# Editing a minibinder against an IrrE N-terminal-like domain

A phenylalanine sits midway along a strand near the target's C terminus, with several side chains of the starting minibinder gathered around it. The target is an IrrE N-terminal-like domain-containing protein, possibly just one domain of it. All structures here are modelled, and every effect on binding is a prediction rather than a measurement.

Target sequence: MILLSHYEELLTKNEHIKIKDTHSLPNGYSGFYKDGVILIDKNLSERRKAEVLYEELAHHKLTYGNILDQSKDINRKFENYARRYGYEAALPLRIIMEAHNYGVSNLYELAEYVQLSEKYIAEILKHYKNKYGIGTNYGEYLITFDPLRVFKYKEI

Starting binder: QSLIIVQLESLEEMRALLKYVKENGKKIKKIFVAFLFTEEEFEETFSPEEKKEFYDLIKKIRKAAKKFGIPLRFFFPLSGKFSFN

Here is the predicted structure of the unmutated complex.
Amino acid sequence: MILLSHYEELLTKNEHIKIKDTHSLPNGYSGFYKDGVILIDKNLSERRKAEVLYEELAHHKLTYGNILDQSKDINRKFENYARRYGYEAALPLRIIMEAHNYGVSNLYELAEYVQLSEKYIAEILKHYKNKYGIGTNYGEYLITFDPLRVFKYKEI
Amino acid sequence: QSLIIVQLESLEEMRALLKYVKENGKKIKKIFVAFLFTEEEFEETFSPEEKKEFYDLIKKIRKAAKKFGIPLRFFFPLSGKFSFN
């Protein structure tokens, strides 16, 4: 039984970081870091809030202090690195295996299982495809990323 | 020196893999073979002759990979329809 959204669970796991929903973000920002506080756009859906928070947590972890200047710090290289880190935090290979074992059979069901948008999951799978190519080994399994499939090792 | 992940759905592709390993084995670091049919589908759709050739090809591919010291694993899709893009 799931009583908390993915965003709410993520907040619980990160109680040591001050995270606040706000209407006051500059136009065009869904999340922002200022003065020790991660700010998330209050109008976002719960799933979108979780997605944005993963990226902001990655920024926080990768940069100690105020890396994102309010007015100008869109460093494309840094943003790409933080985004990739956030992708793997949001949908690690372990969770892909759990979803498979639960009986998830399509993108909609995966989105419902993990409480993230289908669009965001597609971005994560593209990231994994770029990182690993066709697929990667996970214990006795092989996970491929286009299409997303799980295979099991068989000694033959 | 590269990992090769090969997705196969036919005996023809298995024969092609065998030829590729024999001709290029020095350049291969590891092979993962992912069949695009489940074990159930294999049992239901392959003729006895095809099943025999399948296992003969498995043995030949393994022998070829061993000759070059190439780790080799075979994988079948799990049931549950976890396949989408």

That phenylalanine is F151. The binder's third strand pairs with the strand carrying it, and the binder's tail reaches toward the target's helices. Below, positions up to 85 are the binder's and higher numbers are the target's. Each mutant is compared with the parent sequence, meaning the best design so far.

## Mutant 1: R to Y at position 62, F to W at position 75

Q: R62, in the third helix, hydrogen-bonds to the I156 backbone. F75, in the third strand, contacts Y141, L142 and F151 through Y153. Do these edits gain affinity?

A: No, predicted affinity falls sharply, and no reliable pose emerges. Tryptophan may overcrowd the site, or tyrosine may fail to replace arginine's hydrogen bond.

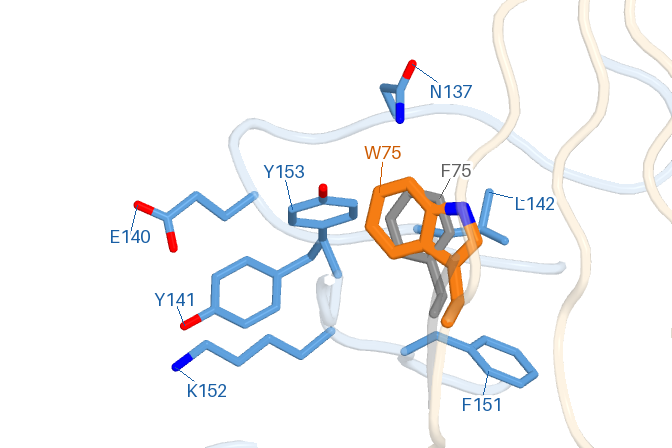
F to W at position 75 near target Y141, L142 and F151, with the old side chain gray, the new one orange and target residues blue. In every panel, a dashed line is a polar contact in that particular model; the text counts only contacts that most of the models share.

## Mutant 2: F to I at position 32, E to W at position 39, F to M at position 76

Q: F32, in the second strand, touches N137 and L142. E39, in the second helix, forms a salt bridge with K154. F76 pairs its backbone with K152 and rests against K154 and I156. After these edits, how well does the binder bind?

A: Probably far less well, by prediction. The model cannot place it confidently. Losing the charge pair is one possible cause among several.

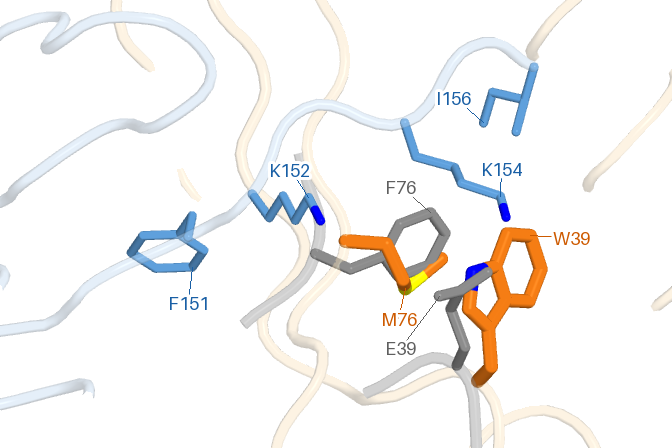
F to M at position 76 and E to W at position 39, laid onto the earlier pose near target K152, K154 and I156.

## Mutant 3: F to I at position 54, G to Y at position 80

Q: Helical F54 leans on I156, while G80, in a loop, makes no lasting contact. Could you tell me whether these edits tend to improve or spoil binding?

A: They seem to do neither in the prediction. Neither new residue holds a target contact, suggesting that the ring at 54 is dispensable.

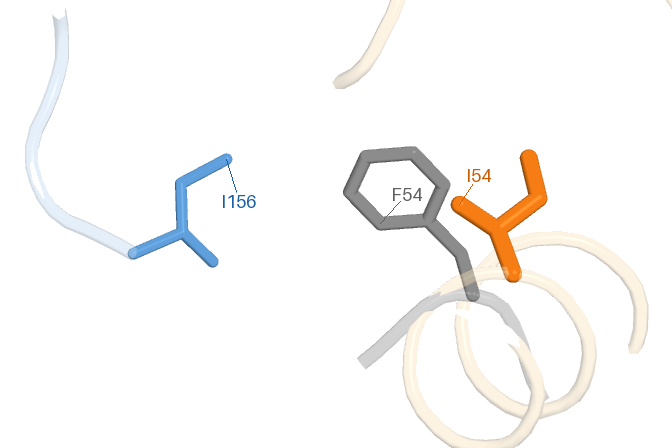
F to I at position 54, with target I156.

## Mutant 4: F to Q at position 32, L to I at position 78, S to N at position 79

Q: F32 touches N137 and L142. In the loop, L78 contacts H100, Y141 and K152 and pairs its backbone with V150, while S79 grazes H100. Would I regret ordering this mutant?

A: No, predicted binding improves greatly, and this becomes the parent sequence. Q32 hydrogen-bonds to N137. N79 lies against H100 and hydrogen-bonds to the V104 backbone. I78 keeps H100 and K152 but loses the other contacts. Amides plausibly suit these polar partners, though no edit can be credited alone.

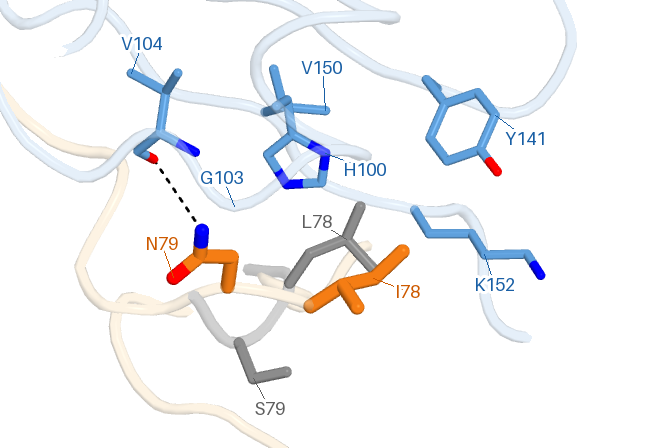
L to I at position 78 and S to N at position 79, near target H100, V104 and K152.

## Mutant 5: Q to W at position 32, F to N at position 82

Q: Q32 hydrogen-bonds to N137. F82, in the tail, nestles among I96, H100, V104 and L148 through V150. Is this mutant an improvement or a regression?

A: A large predicted regression. W32 touches N137 and L142 without the hydrogen bond, and N82 keeps only R149. Either loss could contribute.

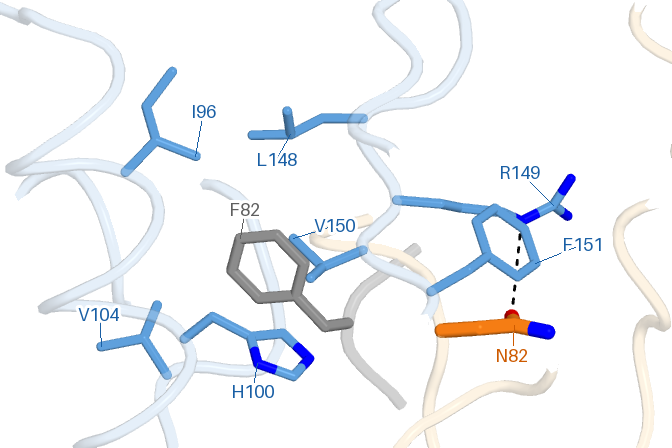
F to N at position 82, near target H100, V104, L148 and R149.

## Mutant 6: K to E at position 63, P to N at position 77

Q: Helical K63 has no stable target contact. P77, ending the third strand, sits against F151. Do these edits raise affinity?

A: Yes, predicted affinity improves, and both join the parent sequence. E63 stays off the target, N77 retains F151, and I78 now reaches F151 too. Removing proline may relax the strand's end, but the charge reversal could also matter.

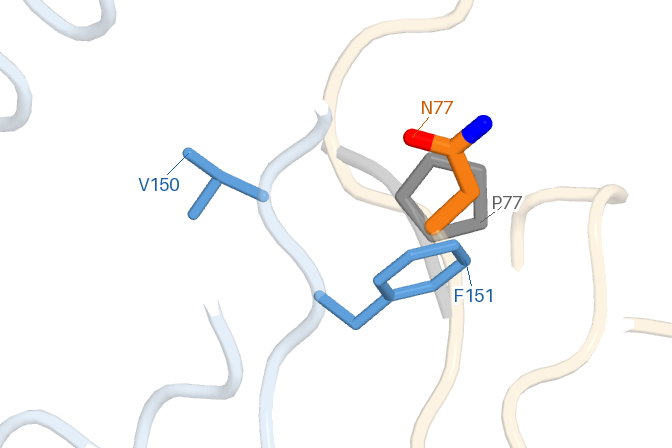
P to N at position 77, beside target V150 and F151.

## Mutant 7: E to Q at position 39, N to D at position 85

Q: E39 pairs its charge with K154. The terminal N85 hydrogen-bonds to D146 and touches P147. How well does the binder bind after these edits?

A: Probably less well, according to the model. Neutral Q39 only brushes K154, and D85 loses steady contact, perhaps repelled by the likewise negative D146.

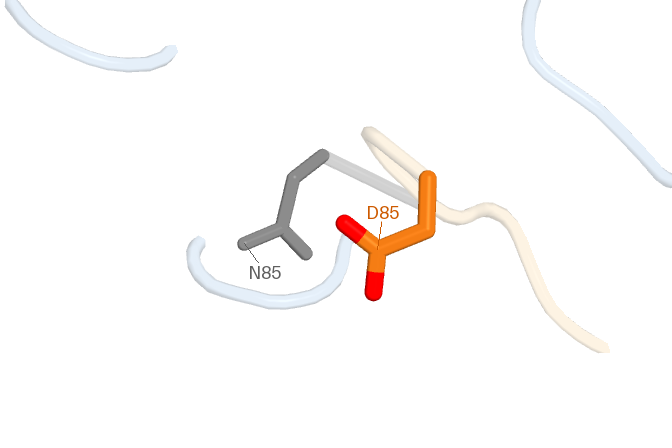
N to D at position 85, with the old binder laid onto the new pose and no target residue close enough to draw.

## Mutant 8: F to I at position 74, N to L at position 77

Q: In the third strand, F74 pairs its backbone with K154 and touches I156, while N77 meets F151. Would you say these edits help or hurt binding?

A: Neither, it seems; predicted binding is about level. I74 preserves the contacts, as suits a strand-favoring residue, and L77 adds R149. Position 77 apparently does not need an amide.

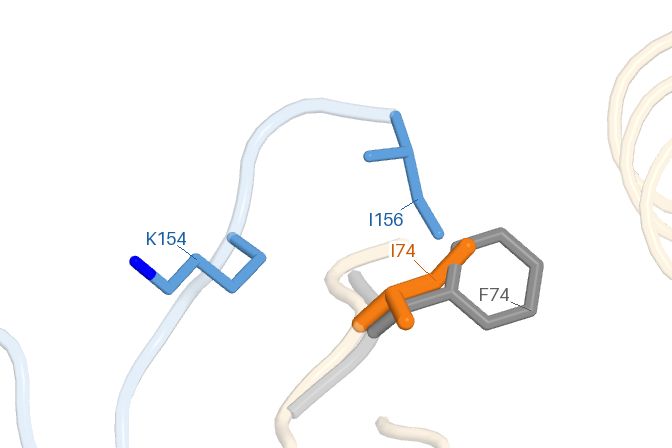
F to I at position 74, beside target K154 and I156.

## Mutant 9: I to V at position 5, I to Q at position 78, F to L at position 82

Q: I5, in the first strand, touches I134, G135 and L142. I78 contacts H100, Y141 and V150 through K152. F82 meets H100, V104 and L148 through V150. Is this an order I'd regret?

A: Probably; predicted binding gets much worse. V5 reaches only I134, Q78 stops packing against Y141 and V150, and L82 gives up R149 and V150. Thinner nonpolar packing is a likely cause.

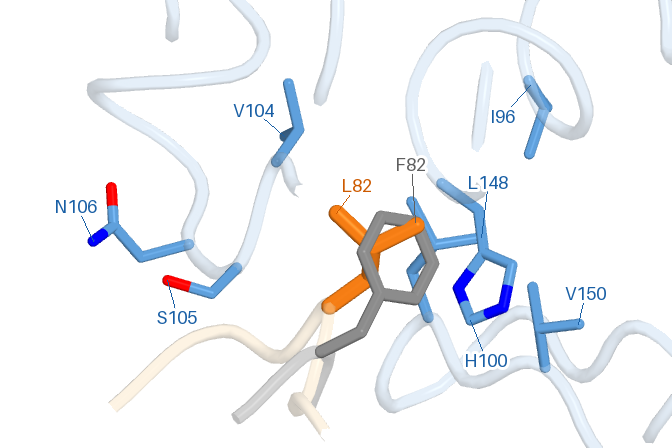
F to L at position 82, among target H100, V104, L148 and V150.

## Mutant 10: L to M at position 36, E to F at position 39, I to Y at position 78

Q: Loop residue L36 touches R149 and F151, E39 bridges to K154, and I78 lies among H100, Y141 and V150 through K152. Is this a step forward or back?

A: A step back in predicted binding. M36 and Y78 retain their neighbors, and Y78 adds backbone hydrogen bonds with H100 and V150. F39 touches K154 but cannot pair with its charge, which may outweigh those gains.

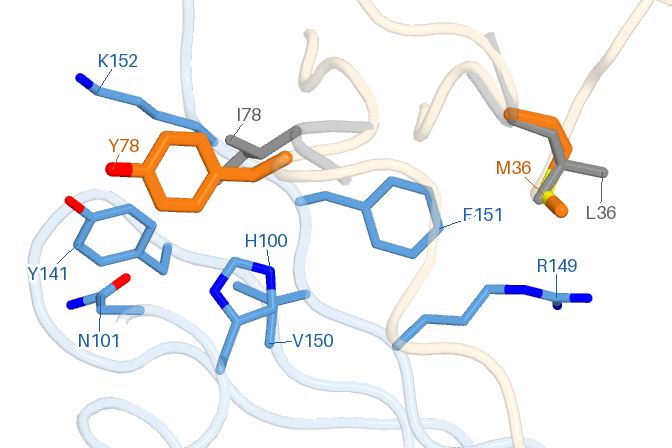
I to Y at position 78 and L to M at position 36, near target H100, R149 and F151.

## Mutant 11: R to M at position 73, F to M at position 76

Q: In the third strand, R73 lies along Y153, while F76 pairs with the K152 backbone and touches K154 and I156. Are these gain-of-affinity edits?

A: No, they reduce predicted affinity. M73 still meets Y153, and M76 keeps everything except I156. Flexible methionine may replace the ring poorly, or arginine's charge may have favored the tyrosine.

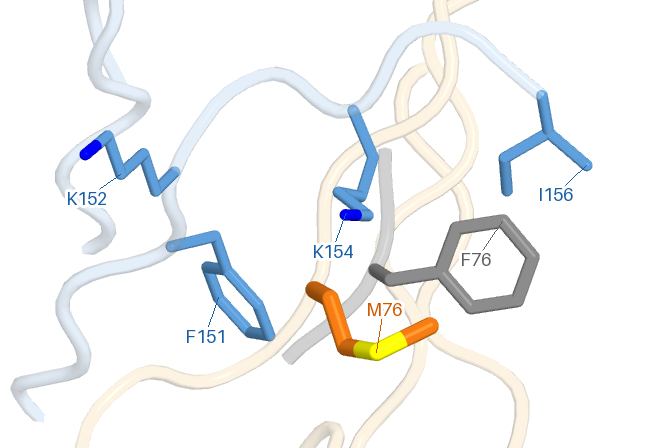
F to M at position 76, near target K152, K154 and I156.

## Mutant 12: F to D at position 35, N to R at position 79, F to A at position 82

Q: F35, in the second strand, skims F151 and I156. N79 touches H100, and F82 contacts H100, V104 and L148 through V150. How does binding fare after these edits?

A: It is expected to be far weaker, with no dependable pose. Aspartate in place of a strand phenylalanine might destabilize the binder itself, though the causes cannot be separated.

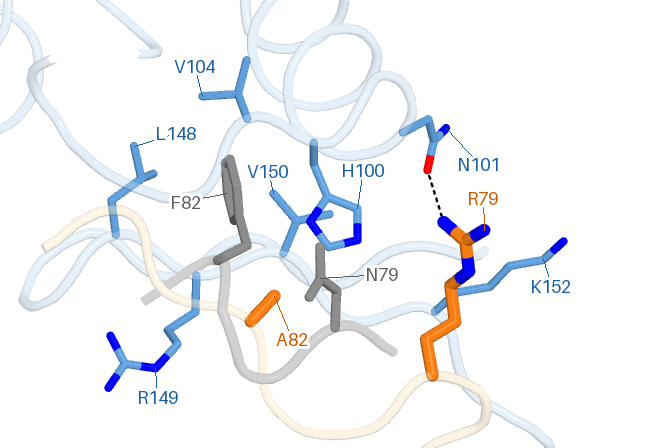
F to A at position 82 and N to R at position 79, near target H100, V104 and L148.

## Mutant 13: A to S at position 34, S to A at position 83

Q: A34, in the second strand, sits against F151. S83, in the tail, touches and hydrogen-bonds to R149. Could you tell me which way these edits push binding?

A: They spoil predicted binding badly. A83 loses that hydrogen bond, although its backbone pairs with L148. S34 still touches F151, where a hydroxyl may be unwelcome. These modest contact changes hardly explain so large a drop.

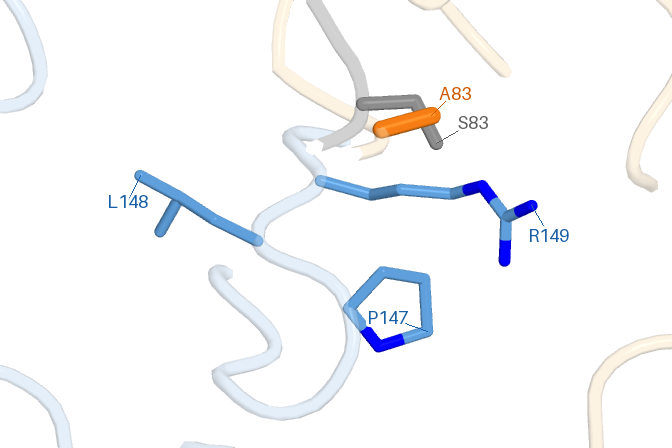
S to A at position 83, beside target P147, L148 and R149.

## Mutant 14: I to H at position 5, N to V at position 85

Q: I5 covers I134, G135 and L142, while N85 hydrogen-bonds to D146 and touches P147. Would I be sorry to order this one?

A: Probably, as predicted binding is far worse. H5 keeps only I134, and V85 only P147. Like valine earlier, histidine at 5 misses G135 and L142, suggesting that isoleucine's shape suits this patch.

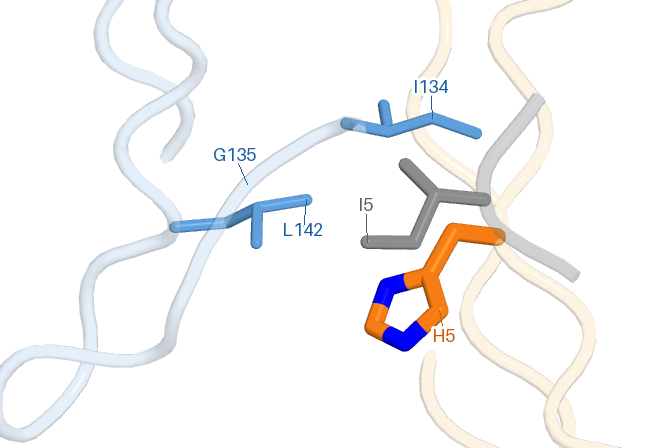
I to H at position 5, near target I134, G135 and L142.

## Mutant 15: K to N at position 30, R to P at position 73, F to L at position 82

Q: K30, in the second strand, grazes N137. R73 rests on Y153, and F82 meets H100, V104 and L148 through V150. Is this an improvement or a regression?

A: A severe predicted regression, with no trustworthy pose. Proline lacks a backbone NH and may distort the pairing strand, although the other edits could share the blame.

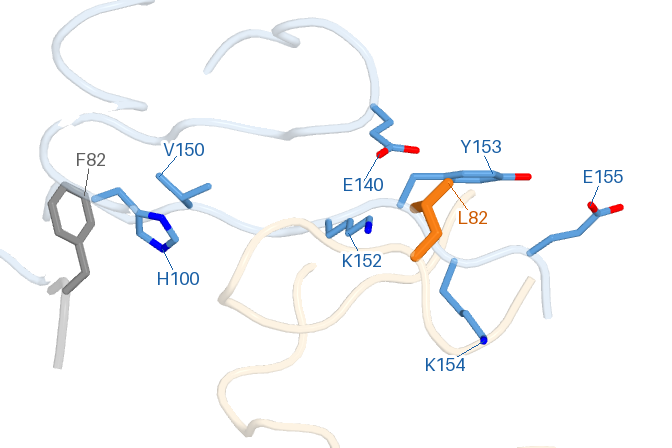
F to L at position 82, laid onto the earlier pose, with target H100, V150 and K152 among the residues drawn.

## Mutant 16: F to N at position 82, F to I at position 84

Q: F82 contacts H100, V104 and L148 through V150. F84 touches V104 through L107, L110 and L148, and pairs with the L148 backbone. Do these edits gain affinity?

A: No, predicted affinity is about unchanged. N82 merely brushes S105, while I84 keeps N106, L107, L110 and L148, including the backbone bond. S83 and N85 lose their hydrogen bonds, but I78 and N79 gain bonds to the V150 and V104 backbones, perhaps compensating. The ring at 82 is therefore not always needed.

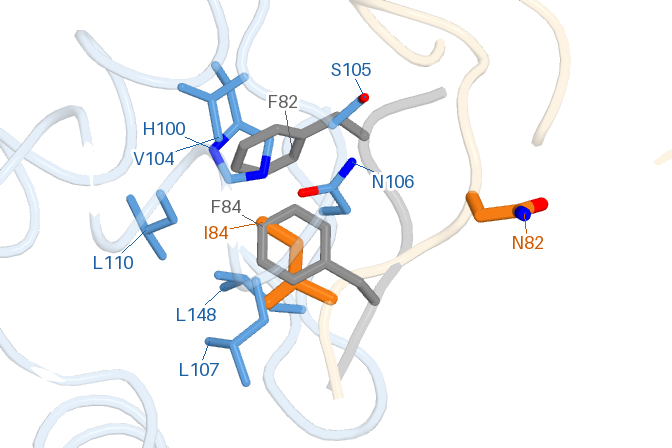
F to I at position 84 and F to N at position 82, near target V104, L107, L110 and L148.

## The resulting design

The best design is mutant 6, predicted to bind far better than the start and with a confidently modelled interface. It carries F to Q at position 32, K to E at position 63, P to N at position 77, L to I at position 78 and S to N at position 79.

Final binder: QSLIIVQLESLEEMRALLKYVKENGKKIKKIQVAFLFTEEEFEETFSPEEKKEFYDLIKKIREAAKKFGIPLRFFFNINGKFSFN

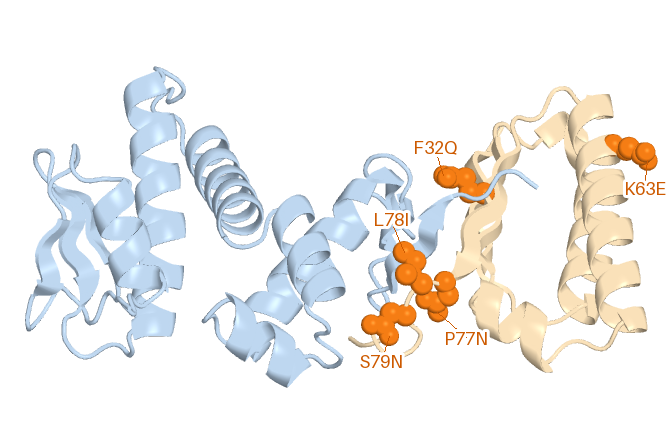
The whole final complex, with the target pale blue, the binder pale orange and side chains changed from the start as orange spheres.

## What this target wants

Because edits came in groups, these preferences are inferences. The predictions favor an intact strand at binder positions 73 to 77, paired with target K152 and K154. They favor keeping R73 beside Y153, phenylalanines at 75 and 76, and small nonpolar A34 against F151. Isoleucine suits position 5, over I134 and L142, and position 78, near H100. Position 84 appears to want a hydrophobe for L107, L110 and L148.

Among polar contacts, the predictions favor glutamate at 39 for K154, glutamine at 32 for N137 and asparagine at 79 near H100. F82, S83 and N85 are sensible defaults, although one altered tail sheds most of their contacts without apparent cost. Positions 54, 74, 77 and 80 tolerate some change.

The predictions argue against removing the charge at 39, putting an acid beside D146, placing proline at 73, or using tryptophan at 32 or 75.